# Designing a minibinder for a DUF2147 protein

How does a small protein hold a surface that is both charged and greasy? This site on a DUF2147 domain-containing protein from Bacteroidota places lysine and arginine beside hydrophobic side chains and exposed strand backbone, each calling for different chemistry.

Target: MSKLYITAFVLFLSLSSSMLAQSKADRIVGYYLTYDDETGKEKSQVQIFKAANGKYYGQIVWLKVPTDNGKPKLDAKNPDKQLQTKPILGLQMLKNFVYNASKDEWSEGSIYNPANGKTYNCFMKFENASKLKIRGFIGSSWMGLGKTAYWTKEANSR

Starting binder, 66 residues: MLLYKDFLKMSKEEQKEAIIKAYFKYKGKNPSDKRLEKMFDYLNDGYDVEDFDEAVVKLTRVLDAQ

Computed backbone of the complex, before any changes:
């Protein structure tokens, strides 16, 4: 095999490997059922998507209980007063996730909790094809304090 | 040993007393009022740690690093 063919073959394998890593990263894209921490009951559906900047984001697209006293639930505890009158439905609460191929996880992102108005560092990792581990934390992921939830991947929007 | 889950069930006043006690055990001094209010707010977020003293130590380290 000439040096030219060997060089072209190596470049092809490198491009194929990059395409596979990008394909694995996009497994996170989809719809996820979330659960109430205290009751374990269905709470919301989050749509995870890849933005134009190449990072992953998540938006609340469904709420089990979308109203409070007949009115839409609002992001009332948001630290930004201007955002306190916006509905929780449609809230982008997962931001800036980057895929880490060596760990097979999405990290360096954040999760916002409208129940307390706080934002946490976060990573996400599949436990199996349909079960997504979400860990929000303060400090480092291994030395700090965190809380883990598990979301269920769903085929369709609710 | 105070379980973190049992701390979460305490009254506000009991929670502040528990924080002061655990903080003093770790730091050898009482927290300031400002530190106490911040720790009270954070510790009510419910973390995966079982031991309340461990939660206080880890939170104190996080806050001290800021």

Every structure and outcome here is a computational prediction, not an experimental measurement. Each design adds mutations to the template, the best binder so far. Positions 41 to 62 refer to the binder: 41 and 42 in helix 3, 45 to 49 in a loop, and 55 to 62 in helix 4. Residues numbered above 100 are the target's.

## Y47W, D48E

Problem: Y47 rests against I138, L145 and G146. D48 forms a salt bridge with R135 and a backbone hydrogen bond with G146. Is the mutant predicted to be better, worse or equivalent?

Solution: Better, and it becomes the template. Both residues keep their contacts, while W47 adds Y120 and E48 reaches K147 and hydrogen-bonds to T148. The larger side chains probably cover more surface, though either could be responsible.

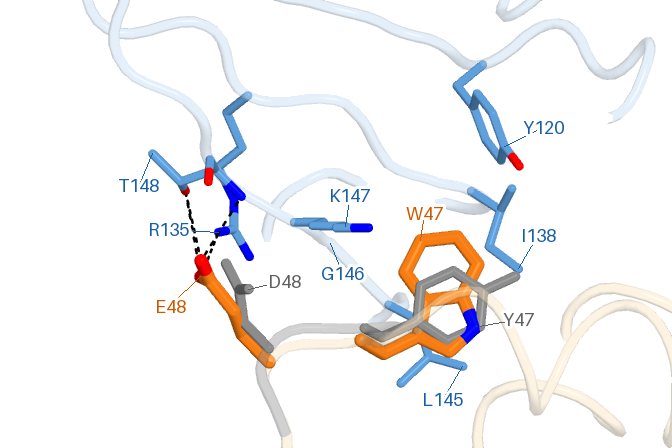
Y47W and D48E near Y120, R135 and I138, with old side chains gray, new ones orange and target residues blue. Only one of the repeated predictions is pictured each time, with dashes for its possible hydrogen bonds; the text goes by what most predictions agree on, which may be fewer bonds.

## D45E, E48I, L59F

Problem: D45 pairs with K118 and hydrogen-bonds to Y120 and K147, E48 pairs with R135, and L59 grazes I138 and L145. What is the expected consequence for binding?

Solution: Greatly reduced binding, with no reliable docked structure. Isoleucine cannot pair with arginine, but there are no contacts from which to assign blame.

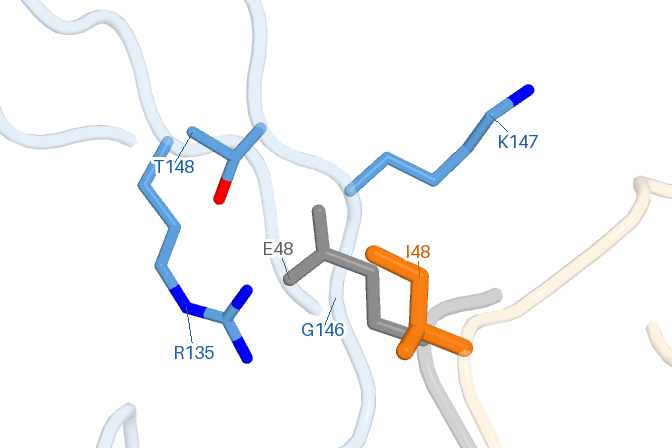
E48I beside R135 and T148.

## D45E, V49I, R61I

Problem: D45 engages K118 and Y120, V49 touches L145, and R61 brushes M143. Is this design predicted to bind worse than the template?

Solution: Yes, far worse. E45 keeps its salt bridge, I49 adds G144 and I61 settles against M143, but W47 loses Y120. Perhaps the longer acid displaces the loop.

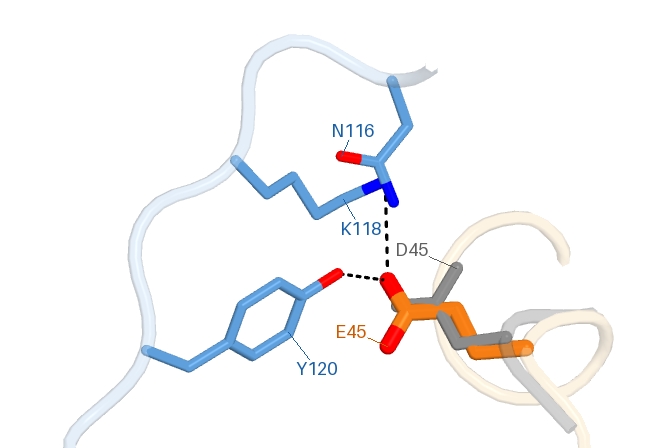
D45E beside N116, K118 and Y120.

## D45V, E48S

Problem: These acids pair with K118 and R135, respectively. Would the mutations help or hurt the modelled interaction?

Solution: Hurt, badly. V45 and S48 retain only hydrogen bonds involving backbone. Leaving both target charges without these partners is a likely cost.

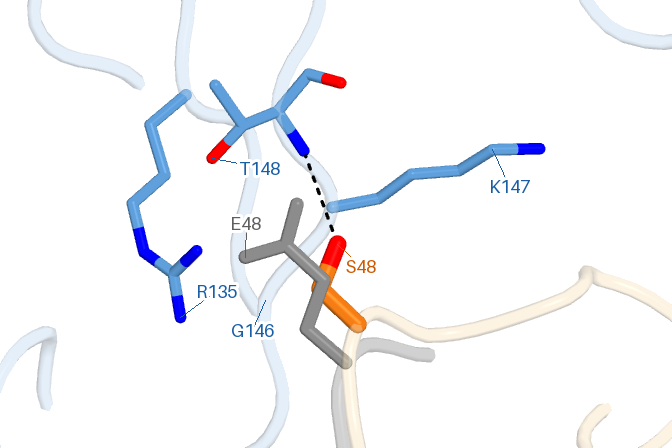
E48S beside R135 and G146.

## Y42T, E48T, V62I

Problem: Y42 lies against K118 and I138, E48 pairs with R135, and V62 touches I138 and G139. What is the predicted effect?

Solution: Neutral, so the template stays. T42 makes little contact, T48 loses the salt bridge but still bonds to the backbone of G146 and T148, and I62 adds G144. The ring and the charge seem dispensable, unless I62 compensates.

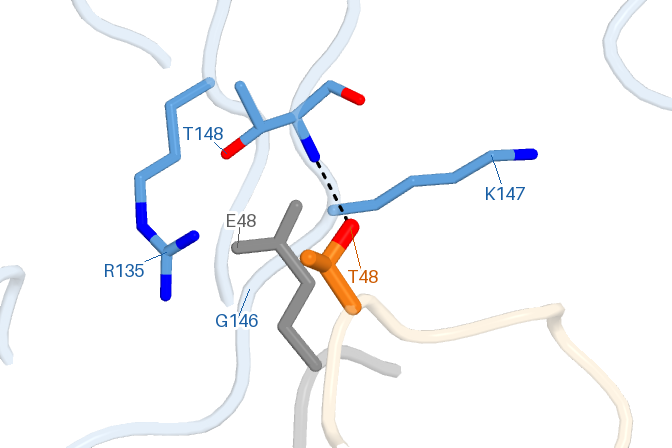
E48T beside R135, G146 and T148.

## K58E, L59Q

Problem: K58 leans on M143 and L145, while L59 skims I138 and L145. Do we predict a better, worse or equivalent binder?

Solution: A much worse one. E58 keeps only L145, and Q59 only grazes it. An acid and an amide may suit this hydrophobic patch poorly.

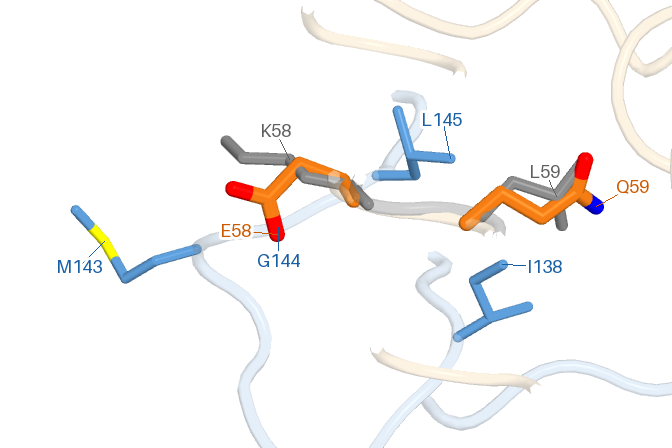
K58E and L59Q near M143 and L145.

## G46D, W47V, L59D

Problem: G46 brushes K147, W47 spans Y120, I138, L145 and G146, and L59 borders I138 and L145. How is binding expected to change?

Solution: It falls sharply, and no convincing complex emerges. Losing the large ring, stiffening the loop or burying a charge could each be the cause.

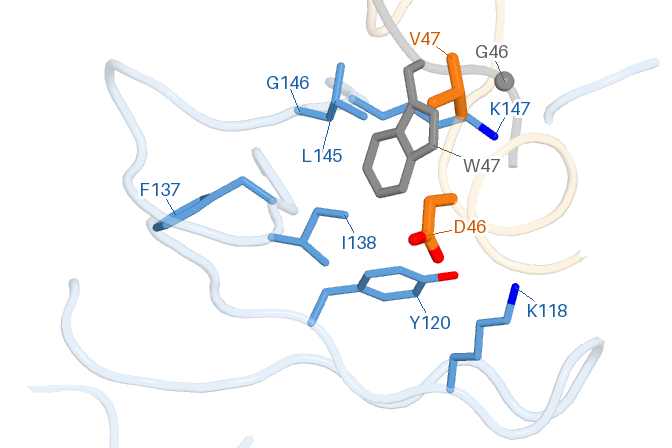
W47V and G46D laid onto the template's pose, near Y120, I138 and K147.

## D41Q, L59M, V62D

Problem: D41 holds K118 by a salt bridge and a backbone hydrogen bond. L59 grazes I138 and L145, and V62 touches I138 and G139. Is predicted binding worse than the template's?

Solution: Yes, by a wide margin. Q41 loses the salt bridge, although M59 makes closer contact and D62 hydrogen-bonds to the L145 backbone. Stripping water from an acid beside I138 may outweigh those gains.

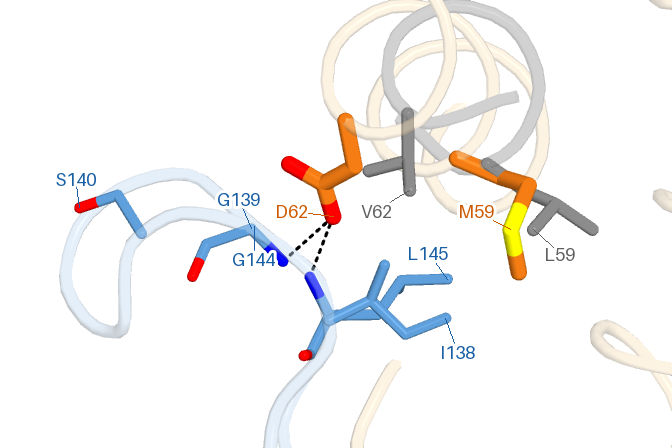
V62D and L59M near I138, G139 and L145.

## D41Q, K58M

Problem: D41 pairs with K118, and K58 touches M143 and L145. Should we expect help or harm?

Solution: Considerable harm is predicted. Q41 keeps only the backbone bond and M58 only L145. These modest losses do not readily explain so large a drop.

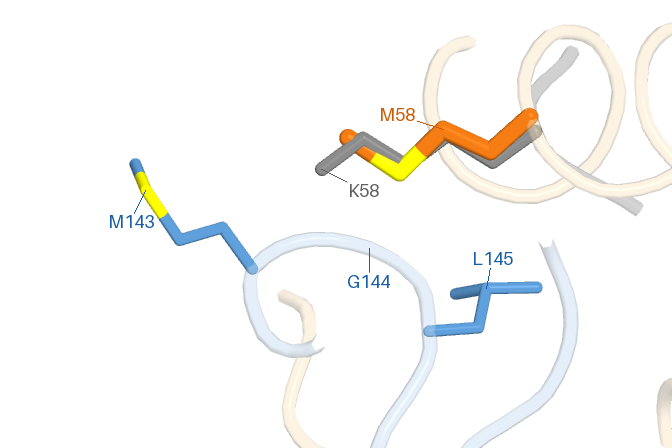
K58M near M143 and L145.

## Y42M, V49N, R61Y

Problem: Y42 meets K118 and I138, V49 meets L145, and R61 skims M143. Which way does computed binding move?

Solution: Steeply down. M42 makes scant contact, Y61 has no steady partner, and N49 stays against L145. Since an earlier design tolerated losing Y42, the polar N49 or the bulky Y61 may matter more.

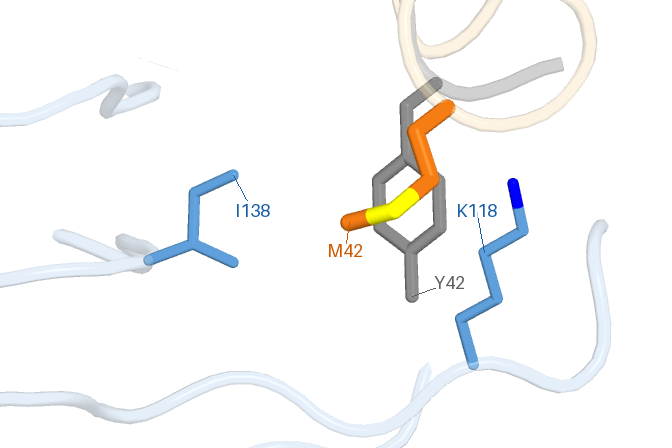
Y42M beside K118 and I138.

## D41Y, D45E, V49M

Problem: D41 and D45 both pair with K118, and V49 touches L145. Is the prediction better, worse or equivalent?

Solution: Far worse. Y41 trades its salt bridge for packing, E45 keeps its own and adds N116, and M49 still touches L145. The contacts offer little explanation, though all three side chains grow and may crowd the fit.

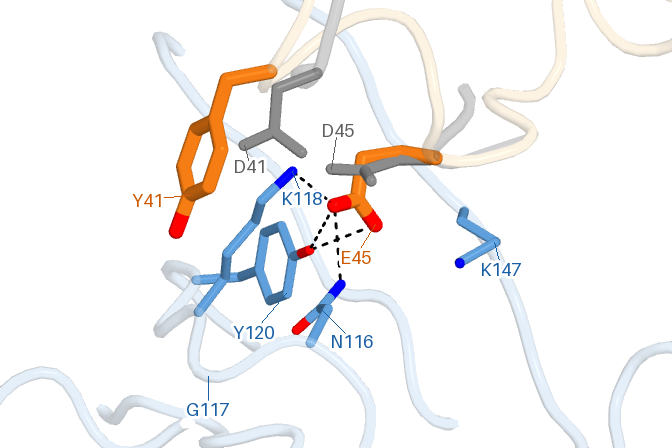
D45E and D41Y near N116, K118 and Y120.

## D45S, E48D

Problem: D45 engages K118, Y120 and K147, while E48 engages R135 and G146 through T148. What follows for modelled binding?

Solution: A large reduction. D48 preserves the salt bridge and hydrogen bonds, but S45 keeps only its backbone bond to K147. That points to position 45 as the likelier cause.

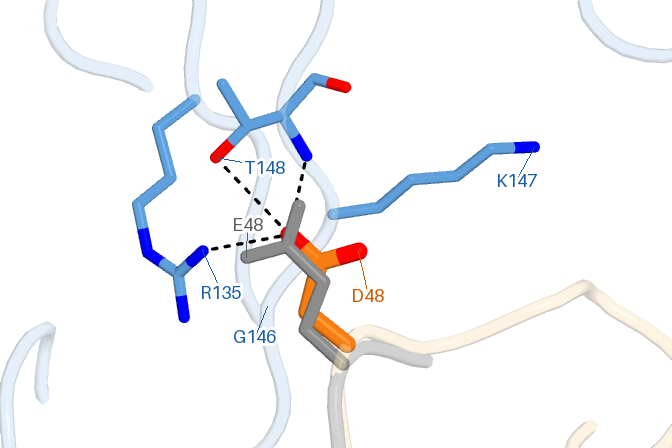
E48D beside R135 and T148.

## D41Y, D45F

Problem: Both aspartates form salt bridges with K118. Is the mutant expected to bind worse?

Solution: Yes, much worse. Y41 lies against K118 and F45 against Y120 and K147, but their salt bridges and hydrogen bonds are gone. Aromatic packing apparently cannot replace this polar network.

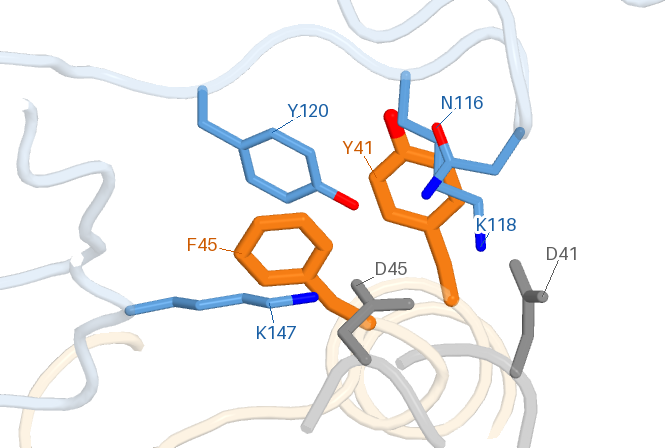
D45F and D41Y near K118, Y120 and K147.

## A55E, L59M

Problem: A55 just reaches L145, and L59 grazes both I138 and L145. Are these mutations predicted to help or hurt?

Solution: They hurt greatly. Both new residues press against L145, and M59 against I138 too, while K58 loses M143. Added bulk, or a charge beside leucine, may unsettle helix 4.

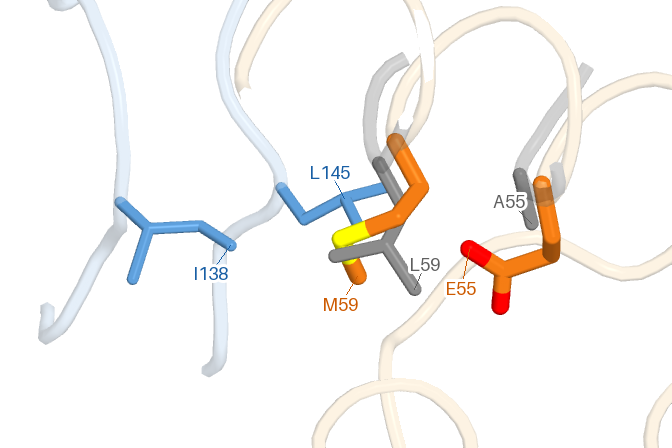
L59M and A55E near I138 and L145.

## D45I, W47F

Problem: D45 bonds to K118 and Y120, and W47 covers Y120, I138, L145 and G146. What is the sign of the computed effect?

Solution: Negative, strongly so. I45 touches Y120 without a hydrogen bond, F47 no longer reaches it, and K118 loses its salt bridges to both 41 and 45. The polar anchor seems to have come undone.

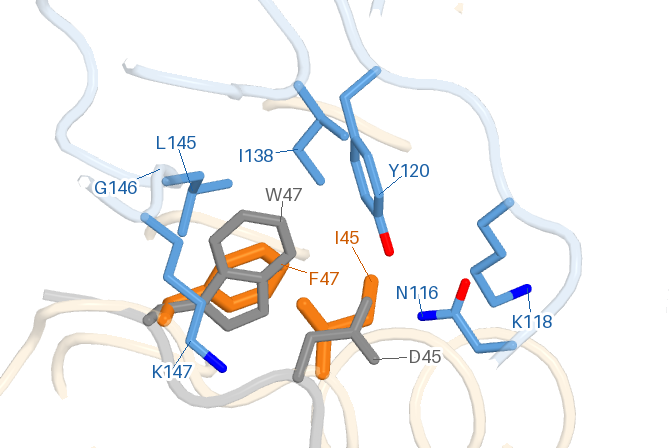
W47F and D45I near K118, Y120 and I138.

## D41S, E48D, V49I

Problem: D41 pairs with K118, E48 pairs with R135, and V49 touches L145. Is the predicted binder better, worse or equivalent?

Solution: Better, and it becomes the template. S41 replaces its salt bridge with a hydrogen bond to K118, D48 keeps R135, and I49 only grazes L145. D45 regains a starting hydrogen bond to N116, while K58 loses M143. A small serine may let D45 settle, but no mutation is tested alone.

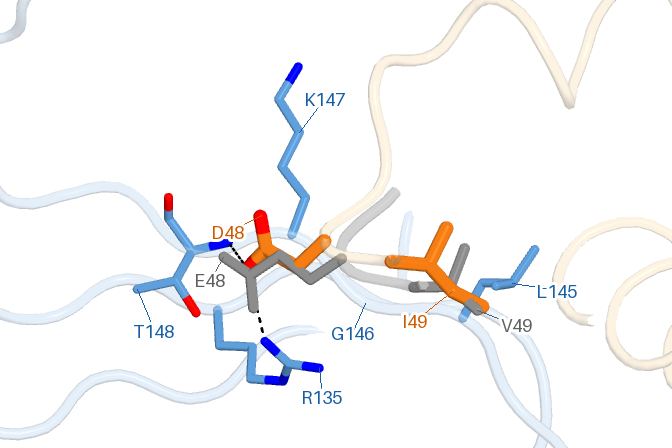
E48D and V49I near R135, L145 and T148.

## What this target wants

That last design is the best overall, with a confidently modelled interface and far better predicted binding than the start. It carries D41S, Y47W and V49I, with position 48 back at aspartate.

Final binder: MLLYKDFLKMSKEEQKEAIIKAYFKYKGKNPSDKRLEKMFSYLNDGWDIEDFDEAVVKLTRVLDAQ

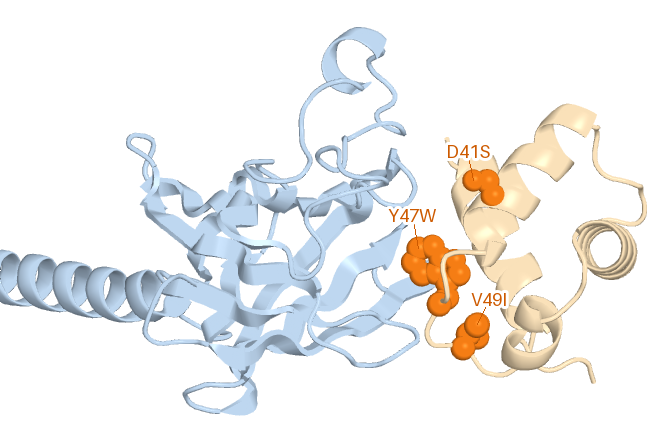
The final complex, with the target pale blue, the binder pale orange and side chains that differ from the start as orange spheres.

The predictions favor aspartate at binder position 45, facing the target's K118, Y120 and N116. Every design that replaces it, even with glutamate, fares far worse, though always alongside other mutations. They also favor tryptophan at 47, spanning Y120, I138 and L145. Position 48 consistently bonds to the G146 backbone in the modelled complexes; either acid adds R135, and threonine is tolerated in one combination.

At 41, a small polar residue is favored and needs no charge, whereas glutamine and tyrosine appear only in poorer designs. Around I138 and L145, the predictions favor valine or isoleucine at 49 and 62, with K58 and L59 left in place. They argue against new acids beside that hydrophobic patch, and against trading the polar contacts at K118 for bulk.